Interviewer: We start with a nanobody against the archaeal 50S ribosomal protein L18e.

Target: MKEKKENKNSKSAFWERAFSLLQKPRRSKKGMNLSRLSSITKEGDTVLVTDKLLGSGKMTHKLTIACDRFSASASALLKKAGCKVQSIAQLRKENPKGTGVMLVK

Starting nanobody: QVQLQESGGGLVQAGGSLRLSCAASGSISDFAYYTWYRQAPGKQREWVATMFSDDSTNYASSVEGRFTLSRDNAKNTVYLQMNSLKPEDTAVYYCNLRQDGDDYWGQGTQVTVSS

The predicted pose of the binder on its target:
């Protein structure tokens, strides 16, 4: 692996990394449970989740969450916790440059 | 289910051009993303470009200004126009269409750029 770009000046650097993670094979993805998501985020964060959101664990604060794969219960639990849940395409429409968005895998 | 078939790859001299096509077995008008990826021998697959449903397009820094992603909904086809090709562009190129978490992939088309 060669890391050549220590300072990316492109406004598309966020989306470049996001799409690289989204294409990874499903066998390399374990799912993101709510407790893990809660532990790595803070109140008011905007996050893009590249893995499937699972309905186990608990969310302890309010987030804006972009994700395209939810278990049946995950979306309901996140909305009940006060989170804004939306698709990745919707996030891109609202935030084309990805400014201030945390990319989680 | 939509099936994707890439074509247009081949051998080309450095500085040359190729146009890749990704033909779909059904309508492509309702996808959220239209993406090209590529994978060189011995390397991880890398993102090349994505067009969103509003036709806005992002390109990897390595191809920006040289490659153009487009689509023709009437022909159910996505294109990648590749100009000023370099040996570093040698790879299998994959078309990927995504809607609400569902991924559709082609089998890939080989592009080889000789120096």
């Amino acid at each position: 692996m060669k890391e050549k770009k220590e300072n990316k000046n492109s406004k598309s650097a966020f989306w470049e990394r996001a799409f690289s993670l989204l294409q990874k094979p499903r066998r390399s993805k374990k799912g993101m449970n709510l407790s893990r998501l809660s532990s790595i985020t803070k109140e008011g964060d905007t996050v893009l989740v590249t893995d499937k959101l699972l309905g186990s664990g608990k969310m302890t604060h309010k987030l804006t969450i972009a994700c395209d794969r939810f278990s049946a219960s995950a979306s309901a639990l996140l909305k009940k916790a006060g989170c804004k849940v939306q698709s990745i395409a919707q996030l891109r429409k609202e935030n084309p440059k990805g400014t201030g968005v945390m990319l989680v895998k | 289910q939509v099936q994707l078939q890439e074509s247009g790859g081949g051998l080309v001299q450095a500085g040359g051009s190729l146009r890749l096509s990704c033909a779909a077995s059904g309508s492509i008008s309702d996808f959220a993303y239209y993406t090209w990826y590529r994978q060189a021998p011995g390397k991880q697959r890398e993102w090349v470009a994505t067009m969103f449903s509003d036709d806005s397009t992002n390109y990897a820094s390595s191809v920006e200004g040289r490659f153009t992603l487009s689509r023709d909904n009437a022909k159910n086809t996505v294109y990648l126009q590749m100009n000023s090709l370099k040996p570093e562009d040698t790879a299998v190129y994959y078309c990927n269409l995504r809607q609400d978490g569902d991924d559709y992939w082609g089998q890939g088309t080989q592009v080889t750029v000789s120096s």

How does it sit?

Designer: Numbering each chain sequentially, the binder's Tyr33 in CDR1, Thr50 and Phe52 in CDR2, and framework Trp47 gather around the target's helical Phe19. Framework Tyr37, Arg45 and Trp105 meet target Gln23, while CDR2 hydrogen-bonds to target Arg92. All structures and binding changes here are computed, and none is confirmed by measurement.

Interviewer: Does the Ser56→Gln mutant show enhanced affinity over the starting design, our reference?

Designer: No, predicted affinity is comparable. This CDR2 position keeps its hydrogen bond to target Arg92, and the longer glutamine also touches target Asn7, without evident benefit. Serine stays.

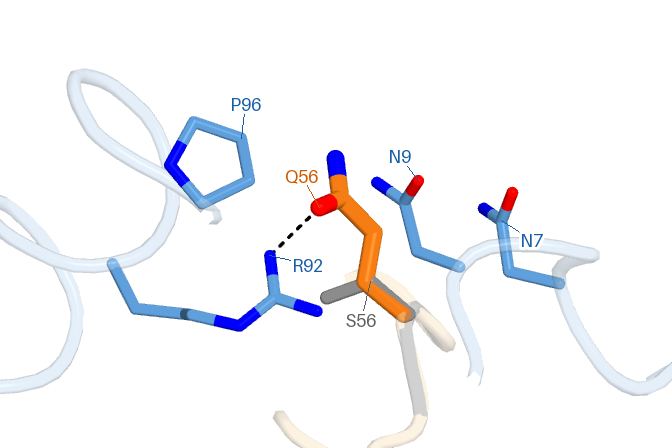
Ser56→Gln near target Asn7 and Arg92, with the old binder overlaid on the new pose: old side chain gray, new one orange, target residues blue. The close-ups each come from a single predicted structure, whose polar contacts are dashed; a bond that most other predictions lack is treated as absent in the text.

Interviewer: Does the mutant with Ala32→Ser, Tyr33→Glu and Ser56→Thr bind less well?

Designer: Yes, far less well in the prediction, with no reliable pose. Ala32 only grazes target Ala89, but Tyr33 lies against target Phe19, Ile88 and Ala89, and hydrogen-bonds to Asp68 and the Ala89 backbone. Glutamate may suit that oily patch and neighbouring acid poorly, though the edits aren't separated.

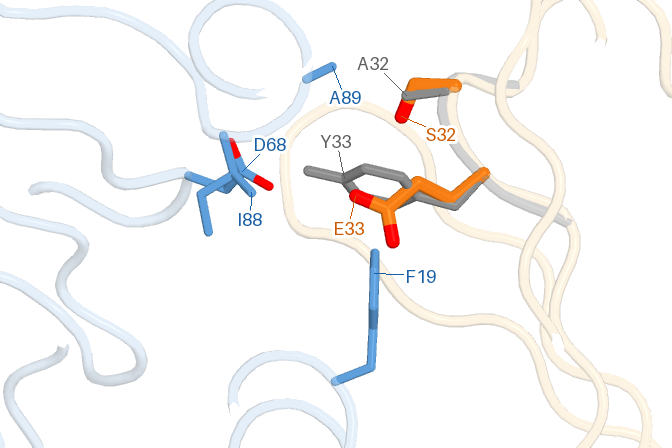
Tyr33→Glu and Ala32→Ser on the earlier pose, near target Phe19, Asp68, Ile88 and Ala89.

Interviewer: Would Phe52→Asp leave binding unaffected?

Designer: No, predicted binding drops sharply, and the placement becomes uncertain. Phe52 rests against target Phe19 and Arg92. Aspartate could in principle pair with the arginine, but presumably cannot replace the ring's broad nonpolar surface.

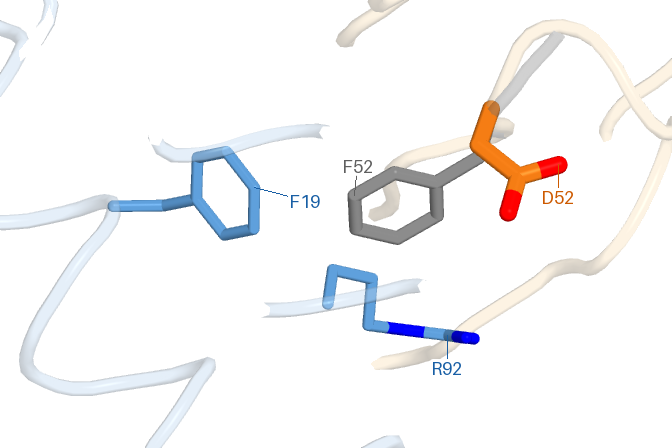
Phe52→Asp on the earlier pose, beside target Phe19 and Arg92.

Interviewer: Does combining Phe52→Ser, Arg98→His and Asp100→Phe gain or lose affinity?

Designer: It loses a great deal of predicted affinity and has no dependable pose. In the reference's CDR3, Arg98 leans on target Leu22 and Asp100 brushes target Asp68. Removing the Phe52 ring again is a plausible cause, but any of these edits could contribute.

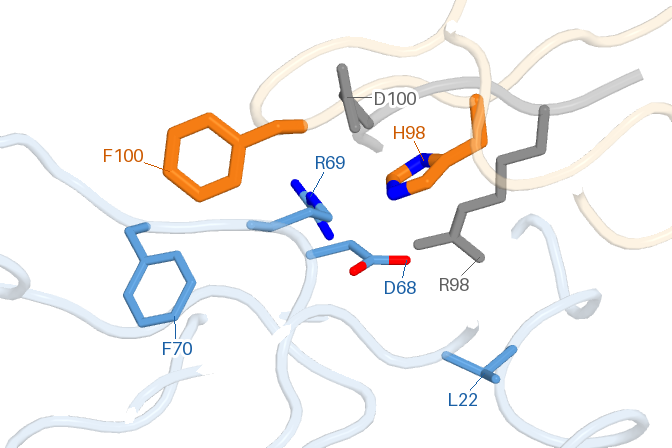
Arg98→His and Asp100→Phe near target Leu22, Asp68, Arg69 and Phe70.

Interviewer: Is Thr50→Leu a gain, a loss or neutral?

Designer: A large predicted loss. Thr50 sits against target Phe19, and the mutant cannot be placed with confidence. Leucine is more hydrophobic but also bulkier, so I suspect crowding.

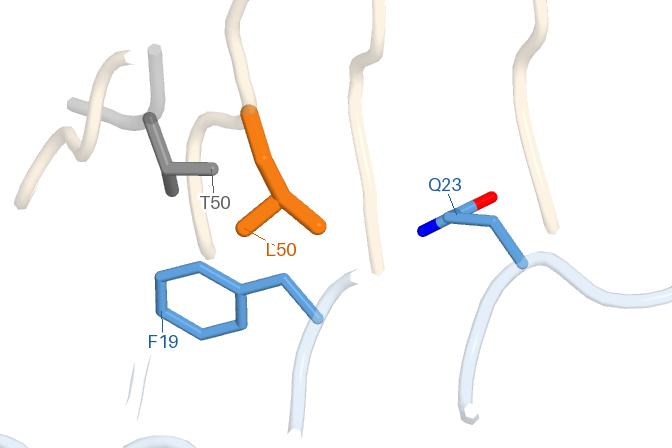
Thr50→Leu beside target Phe19 and Gln23.

Interviewer: Does Arg98→Lys enhance affinity?

Designer: No, predicted affinity is diminished, and the pose is doubtful. Lysine keeps the charge, so arginine's reach or flat guanidinium group may matter beside target Leu22.

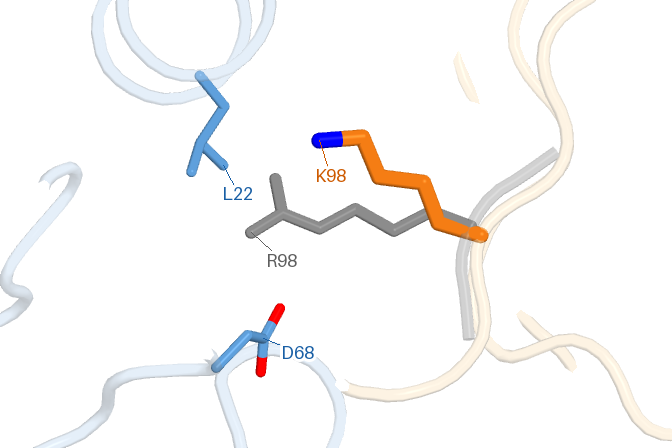
Arg98→Lys near target Leu22 and Asp68.

Interviewer: Does the Tyr33→Asn mutant bind less well than the reference?

Designer: Yes, it is expected to bind far less well, and no convincing pose emerges. Asparagine can hydrogen-bond, but is probably too small and polar to cover target Phe19, Ile88 and Ala89 as tyrosine does.

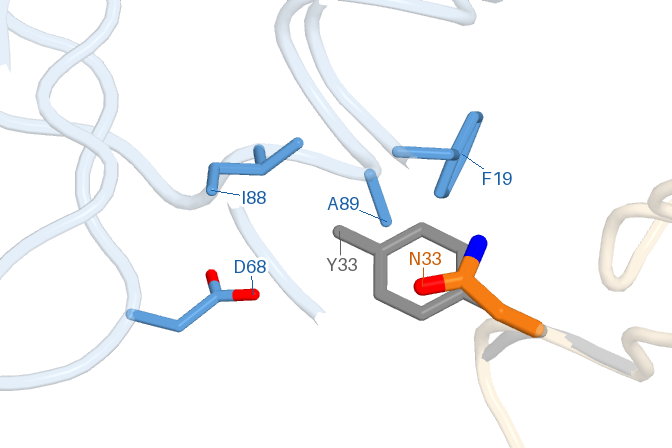
Tyr33→Asn on the earlier pose, among target Phe19, Asp68, Ile88 and Ala89.

Interviewer: Would Tyr33→Trp leave binding unchanged?

Designer: No, predicted binding rises, and this becomes the reference. Tryptophan gives up tyrosine's hydrogen bonds and lies against target Phe19, Leu22 and Ile88, while the binder's Gly101 backbone gains a hydrogen bond to target Arg26. Together with the asparagine result, this suggests that nonpolar coverage matters more here than polar bonds.

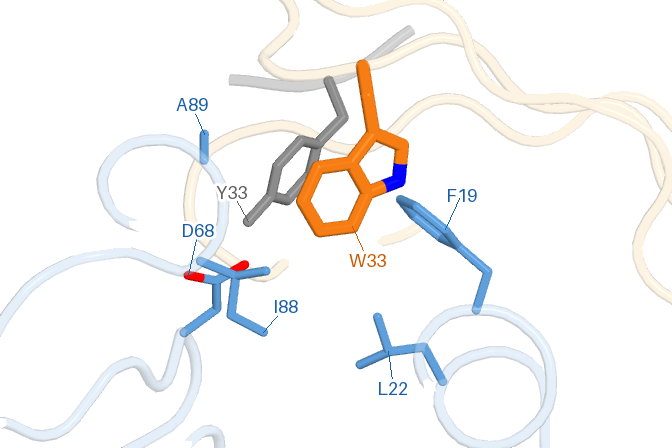
Tyr33→Trp among target Phe19, Leu22, Asp68, Ile88 and Ala89.

Interviewer: Does Asn58→Tyr, in CDR2, gain or lose affinity?

Designer: It gains predicted affinity and is carried forward. Asparagine hydrogen-bonds to target Arg92, whereas tyrosine nestles against target Ser10, Ser12, Trp15 and Arg92 and hydrogen-bonds to the Pro96 backbone. The binder's Asp54 also gains a salt bridge with Arg92, and its Thr57 pairs backbone to backbone with target Lys8 and Ser10. The ring seems to fill a space that asparagine cannot.

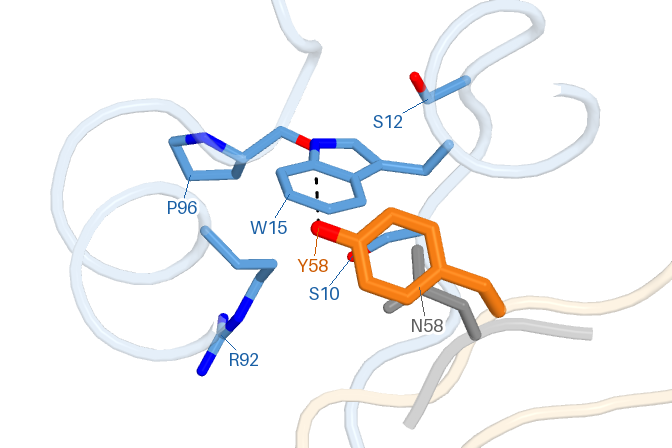
Asn58→Tyr among target Ser10, Ser12, Trp15, Arg92 and Pro96.

Interviewer: How would you label Phe52→Ile with Ser56→Asp and Gly101→Ser: gain, loss or neutral?

Designer: A heavy predicted loss, without a trustworthy pose. The edits remove the ring against target Phe19, change a hydrogen-bond partner of Arg92, and add a side chain where CDR3 skims target Asp68 and Arg69. Isoleucine may be the wrong shape despite being hydrophobic, but it isn't tested alone.

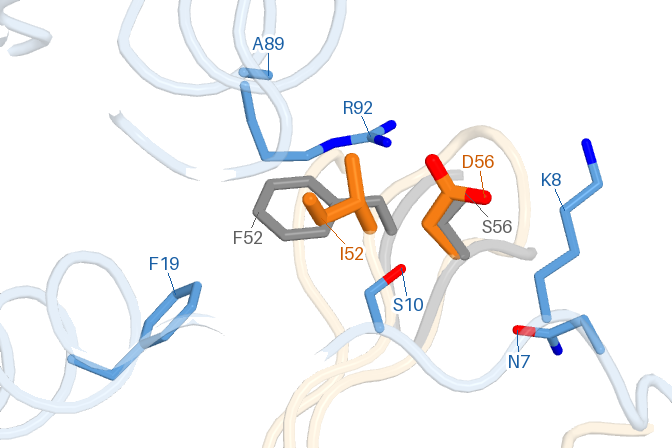
Phe52→Ile and Ser56→Asp on the earlier pose, near target Ser10, Phe19 and Arg92.

Interviewer: Do Asp54→Phe, Thr57→Ser and Tyr59→Val together enhance affinity?

Designer: No, computed affinity is greatly diminished, and the pose is unresolved. Phenylalanine cannot make Asp54's salt bridge with target Arg92. The other edits alter the CDR2 stretch where Thr57 pairs with the target backbone and Tyr59 touches target Asn9. Their separate effects are unknown.

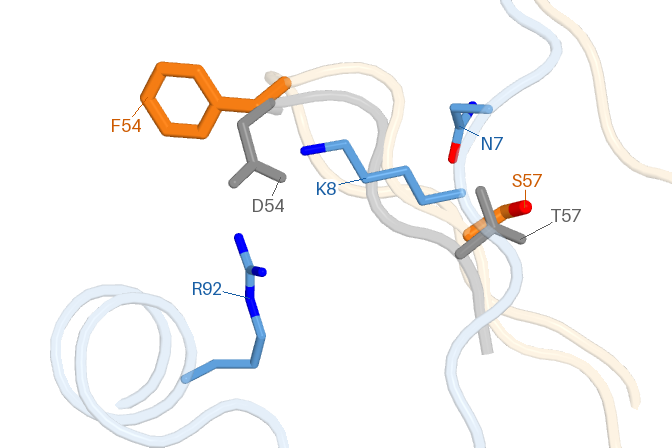
Thr57→Ser and Asp54→Phe on the earlier pose, near target Asn7, Lys8 and Arg92.

Interviewer: Does the mutant with Ala32→Met, Tyr58→Asn and Tyr59→Ser bind less well?

Designer: Yes, far less well by prediction. Met32 still only grazes target Ala89, and Ser59 lets go of target Asn9. Asn58 trades the ring's contacts for its old hydrogen bond to Arg92, and Asp54's salt bridge disappears, although Arg98 gains a hydrogen bond to the target's Leu22 backbone. Undoing the earlier gain at 58 probably explains part of the drop.

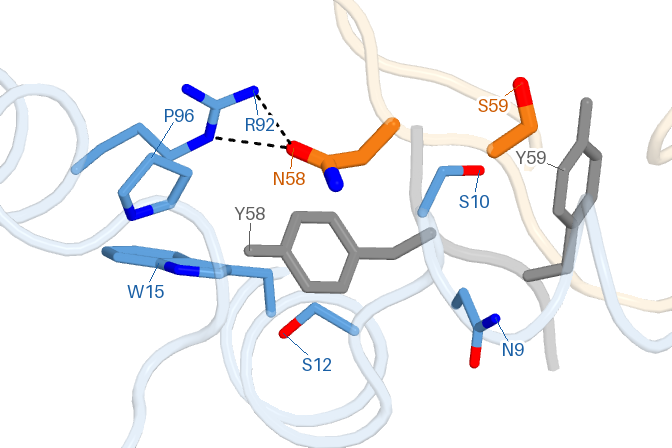
Tyr58→Asn and Tyr59→Ser near target Asn9, Trp15, Arg92 and Pro96.

Interviewer: Would Trp33→Asn, Asp54→Ser and Tyr58→Asn leave binding unaffected?

Designer: No, predicted binding falls steeply, with no credible pose. The mutant lacks the rings against target Phe19 and Trp15, and the charge facing Arg92. That fits the earlier comparisons at 33 and 58, where asparagine fares worse than tyrosine.

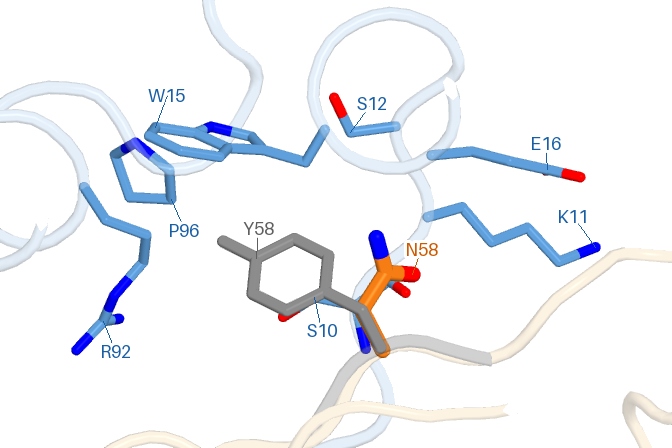
Tyr58→Asn on the earlier pose, near target Ser10, Trp15, Arg92 and Pro96.

Interviewer: Does combining Met51→Trp, Asp54→Gly and Tyr59→Ile gain or lose affinity?

Designer: It loses much of its predicted affinity, and its position is uncertain. Met51 hardly reaches target Asn7, so tryptophan might disturb CDR2 itself. The salt bridge to Arg92 is also removed and the side chain facing Asn9 replaced, so no single cause stands out.

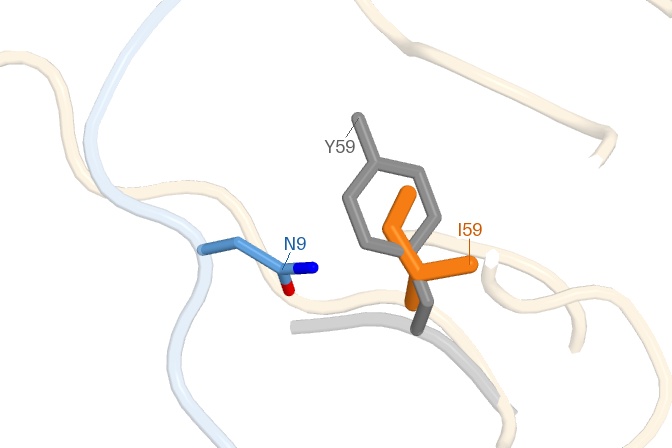
Tyr59→Ile on the earlier pose, beside target Asn9.

Interviewer: Is Tyr59→Phe a gain, a loss or neutral?

Designer: Neutral in the prediction, so tyrosine stays. Phenylalanine leaves target Asn9 and just brushes Ser10, and the binder's framework Glu64 loses its hydrogen bond to Asn9. Those contacts appear dispensable.

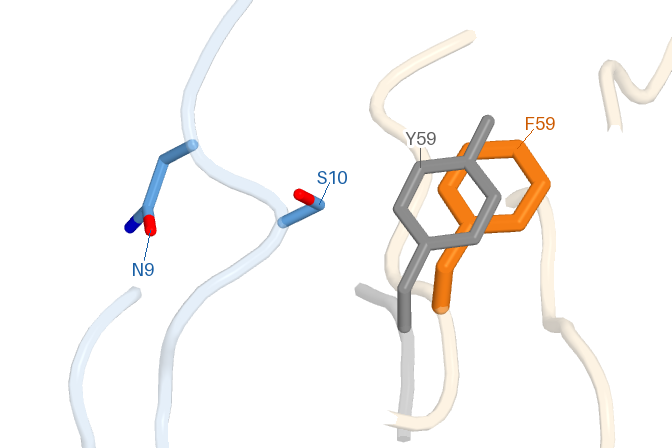
Tyr59→Phe beside target Asn9 and Ser10.

Interviewer: Do Asp30→Ser, Ser56→Tyr and Asp100→Pro together enhance affinity?

Designer: Yes, predicted affinity is enhanced, and all three enter the reference. Position 30 in CDR1 has no lasting target contact either way. Tyr56 replaces serine's hydrogen bond to target Arg92 with one to Ser10, and lies against Ser10, Arg92 and Pro96. Pro100 settles against target Asp68, where aspartate had brought a like charge.

Elsewhere, Trp33 shifts from target Leu22 to Ala89, Arg98 swaps a salt bridge with Asp68 for packing and a backbone hydrogen bond at Leu22, and Glu64 loses its bond to Asn9. Better packing and less repulsion could both help, but the credit belongs to the set.

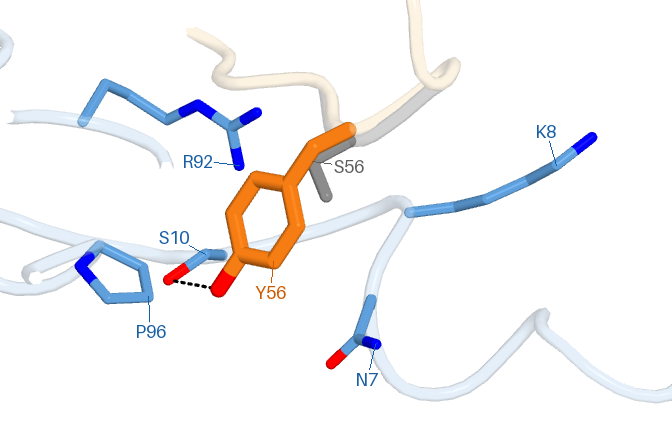
Ser56→Tyr near target Ser10, Arg92 and Pro96.

Interviewer: Does the Tyr59→Asp mutant bind less well?

Designer: No, it is predicted to bind about as well, and the reference stands. Aspartate exchanges the contact with target Asn9 for a salt bridge with Lys11, while the binder's Tyr58 gains packing against Pro96. Position 59 seems to tolerate quite different chemistry.

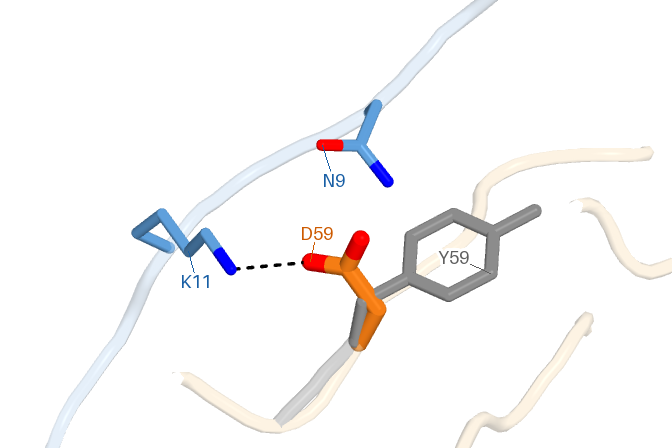
Tyr59→Asp beside target Asn9 and Lys11.

Interviewer: Would Tyr56→Asp, Tyr59→Glu and Gly101→Leu leave binding unchanged?

Designer: No, predicted binding drops. Asp56 forms salt bridges with target Lys11 and Arg92 but gives up the ring's packing, and Glu59 finds no steady partner. Leu101 loses glycine's backbone bond to target Asp68. The binder's Thr57 and Tyr58 shift from Ser10 toward Lys11, breaking the backbone pairing with Lys8 and Ser10. The new charge pairs apparently don't cover these losses.

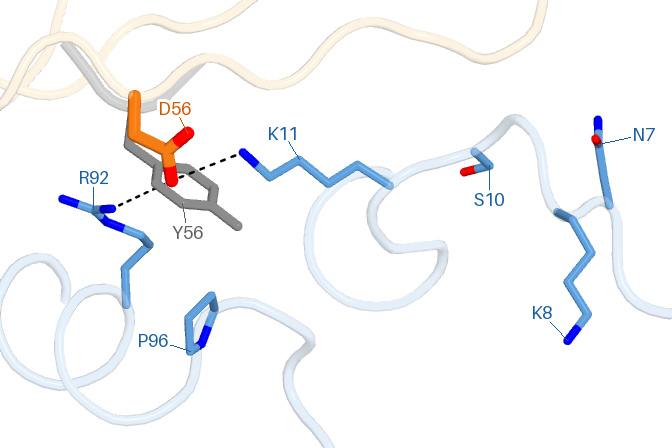
Tyr56→Asp near target Lys8, Ser10, Lys11, Arg92 and Pro96.

Interviewer: Does Tyr58→Trp gain or lose affinity?

Designer: It loses predicted affinity heavily and has no secure pose. Tyr58 fits among target Ser10, Ser12, Trp15, Phe19 and Arg92, hydrogen-bonding to the Pro96 backbone. Tryptophan lacks the hydroxyl and may be too wide for a site that asparagine seems to underfill.

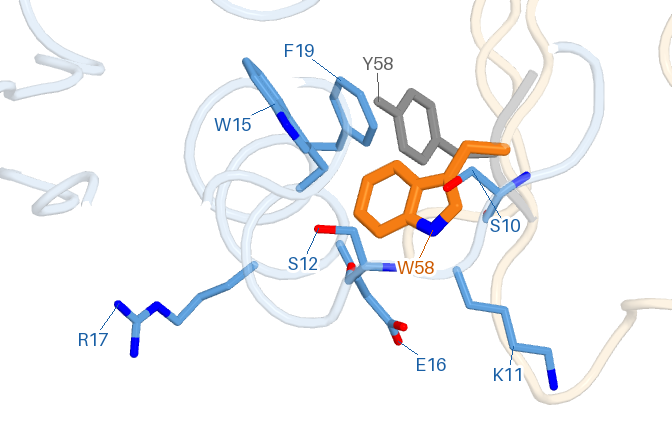
Tyr58→Trp on the earlier pose, near target Ser10, Ser12, Trp15 and Phe19.

Interviewer: Which design comes out best overall?

Designer: The one carrying Asp30→Ser, Tyr33→Trp, Ser56→Tyr, Asn58→Tyr and Asp100→Pro. It is predicted to bind far better than the start, with a confidently modelled interface.

Final nanobody: QVQLQESGGGLVQAGGSLRLSCAASGSISSFAWYTWYRQAPGKQREWVATMFSDDYTYYASSVEGRFTLSRDNAKNTVYLQMNSLKPEDTAVYYCNLRQPGDDYWGQGTQVTVSS

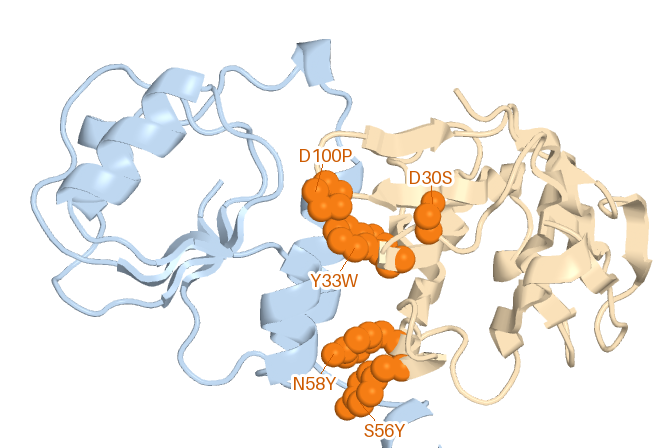
The whole final complex, with the target pale blue, the binder pale orange and side chains that differ from the start as orange spheres.

Interviewer: What does this target want from a binder?

Designer: The predictions favor well-fitted aromatic rings around the target's Phe19, Ile88, Ala89 and Arg92. On the binder, that means tryptophan at 33, phenylalanine at 52 and tyrosine at 58, with compact threonine at 50. Tyr56 and Pro100 are favored as part of a group.

They also favor keeping Arg98 against target Leu22. The best model retains Asp54's salt bridge to Arg92, backbone bonds from Thr57 and Gly101, and framework contacts with Phe19 and Gln23, though none is tested alone. Position 59 accepts tyrosine, phenylalanine or aspartate.

The predictions argue against small polar or acidic replacements for the central rings, lysine at 98, and extra bulk at 50 or beyond tyrosine at 58. An added salt bridge does not by itself promise better predicted binding.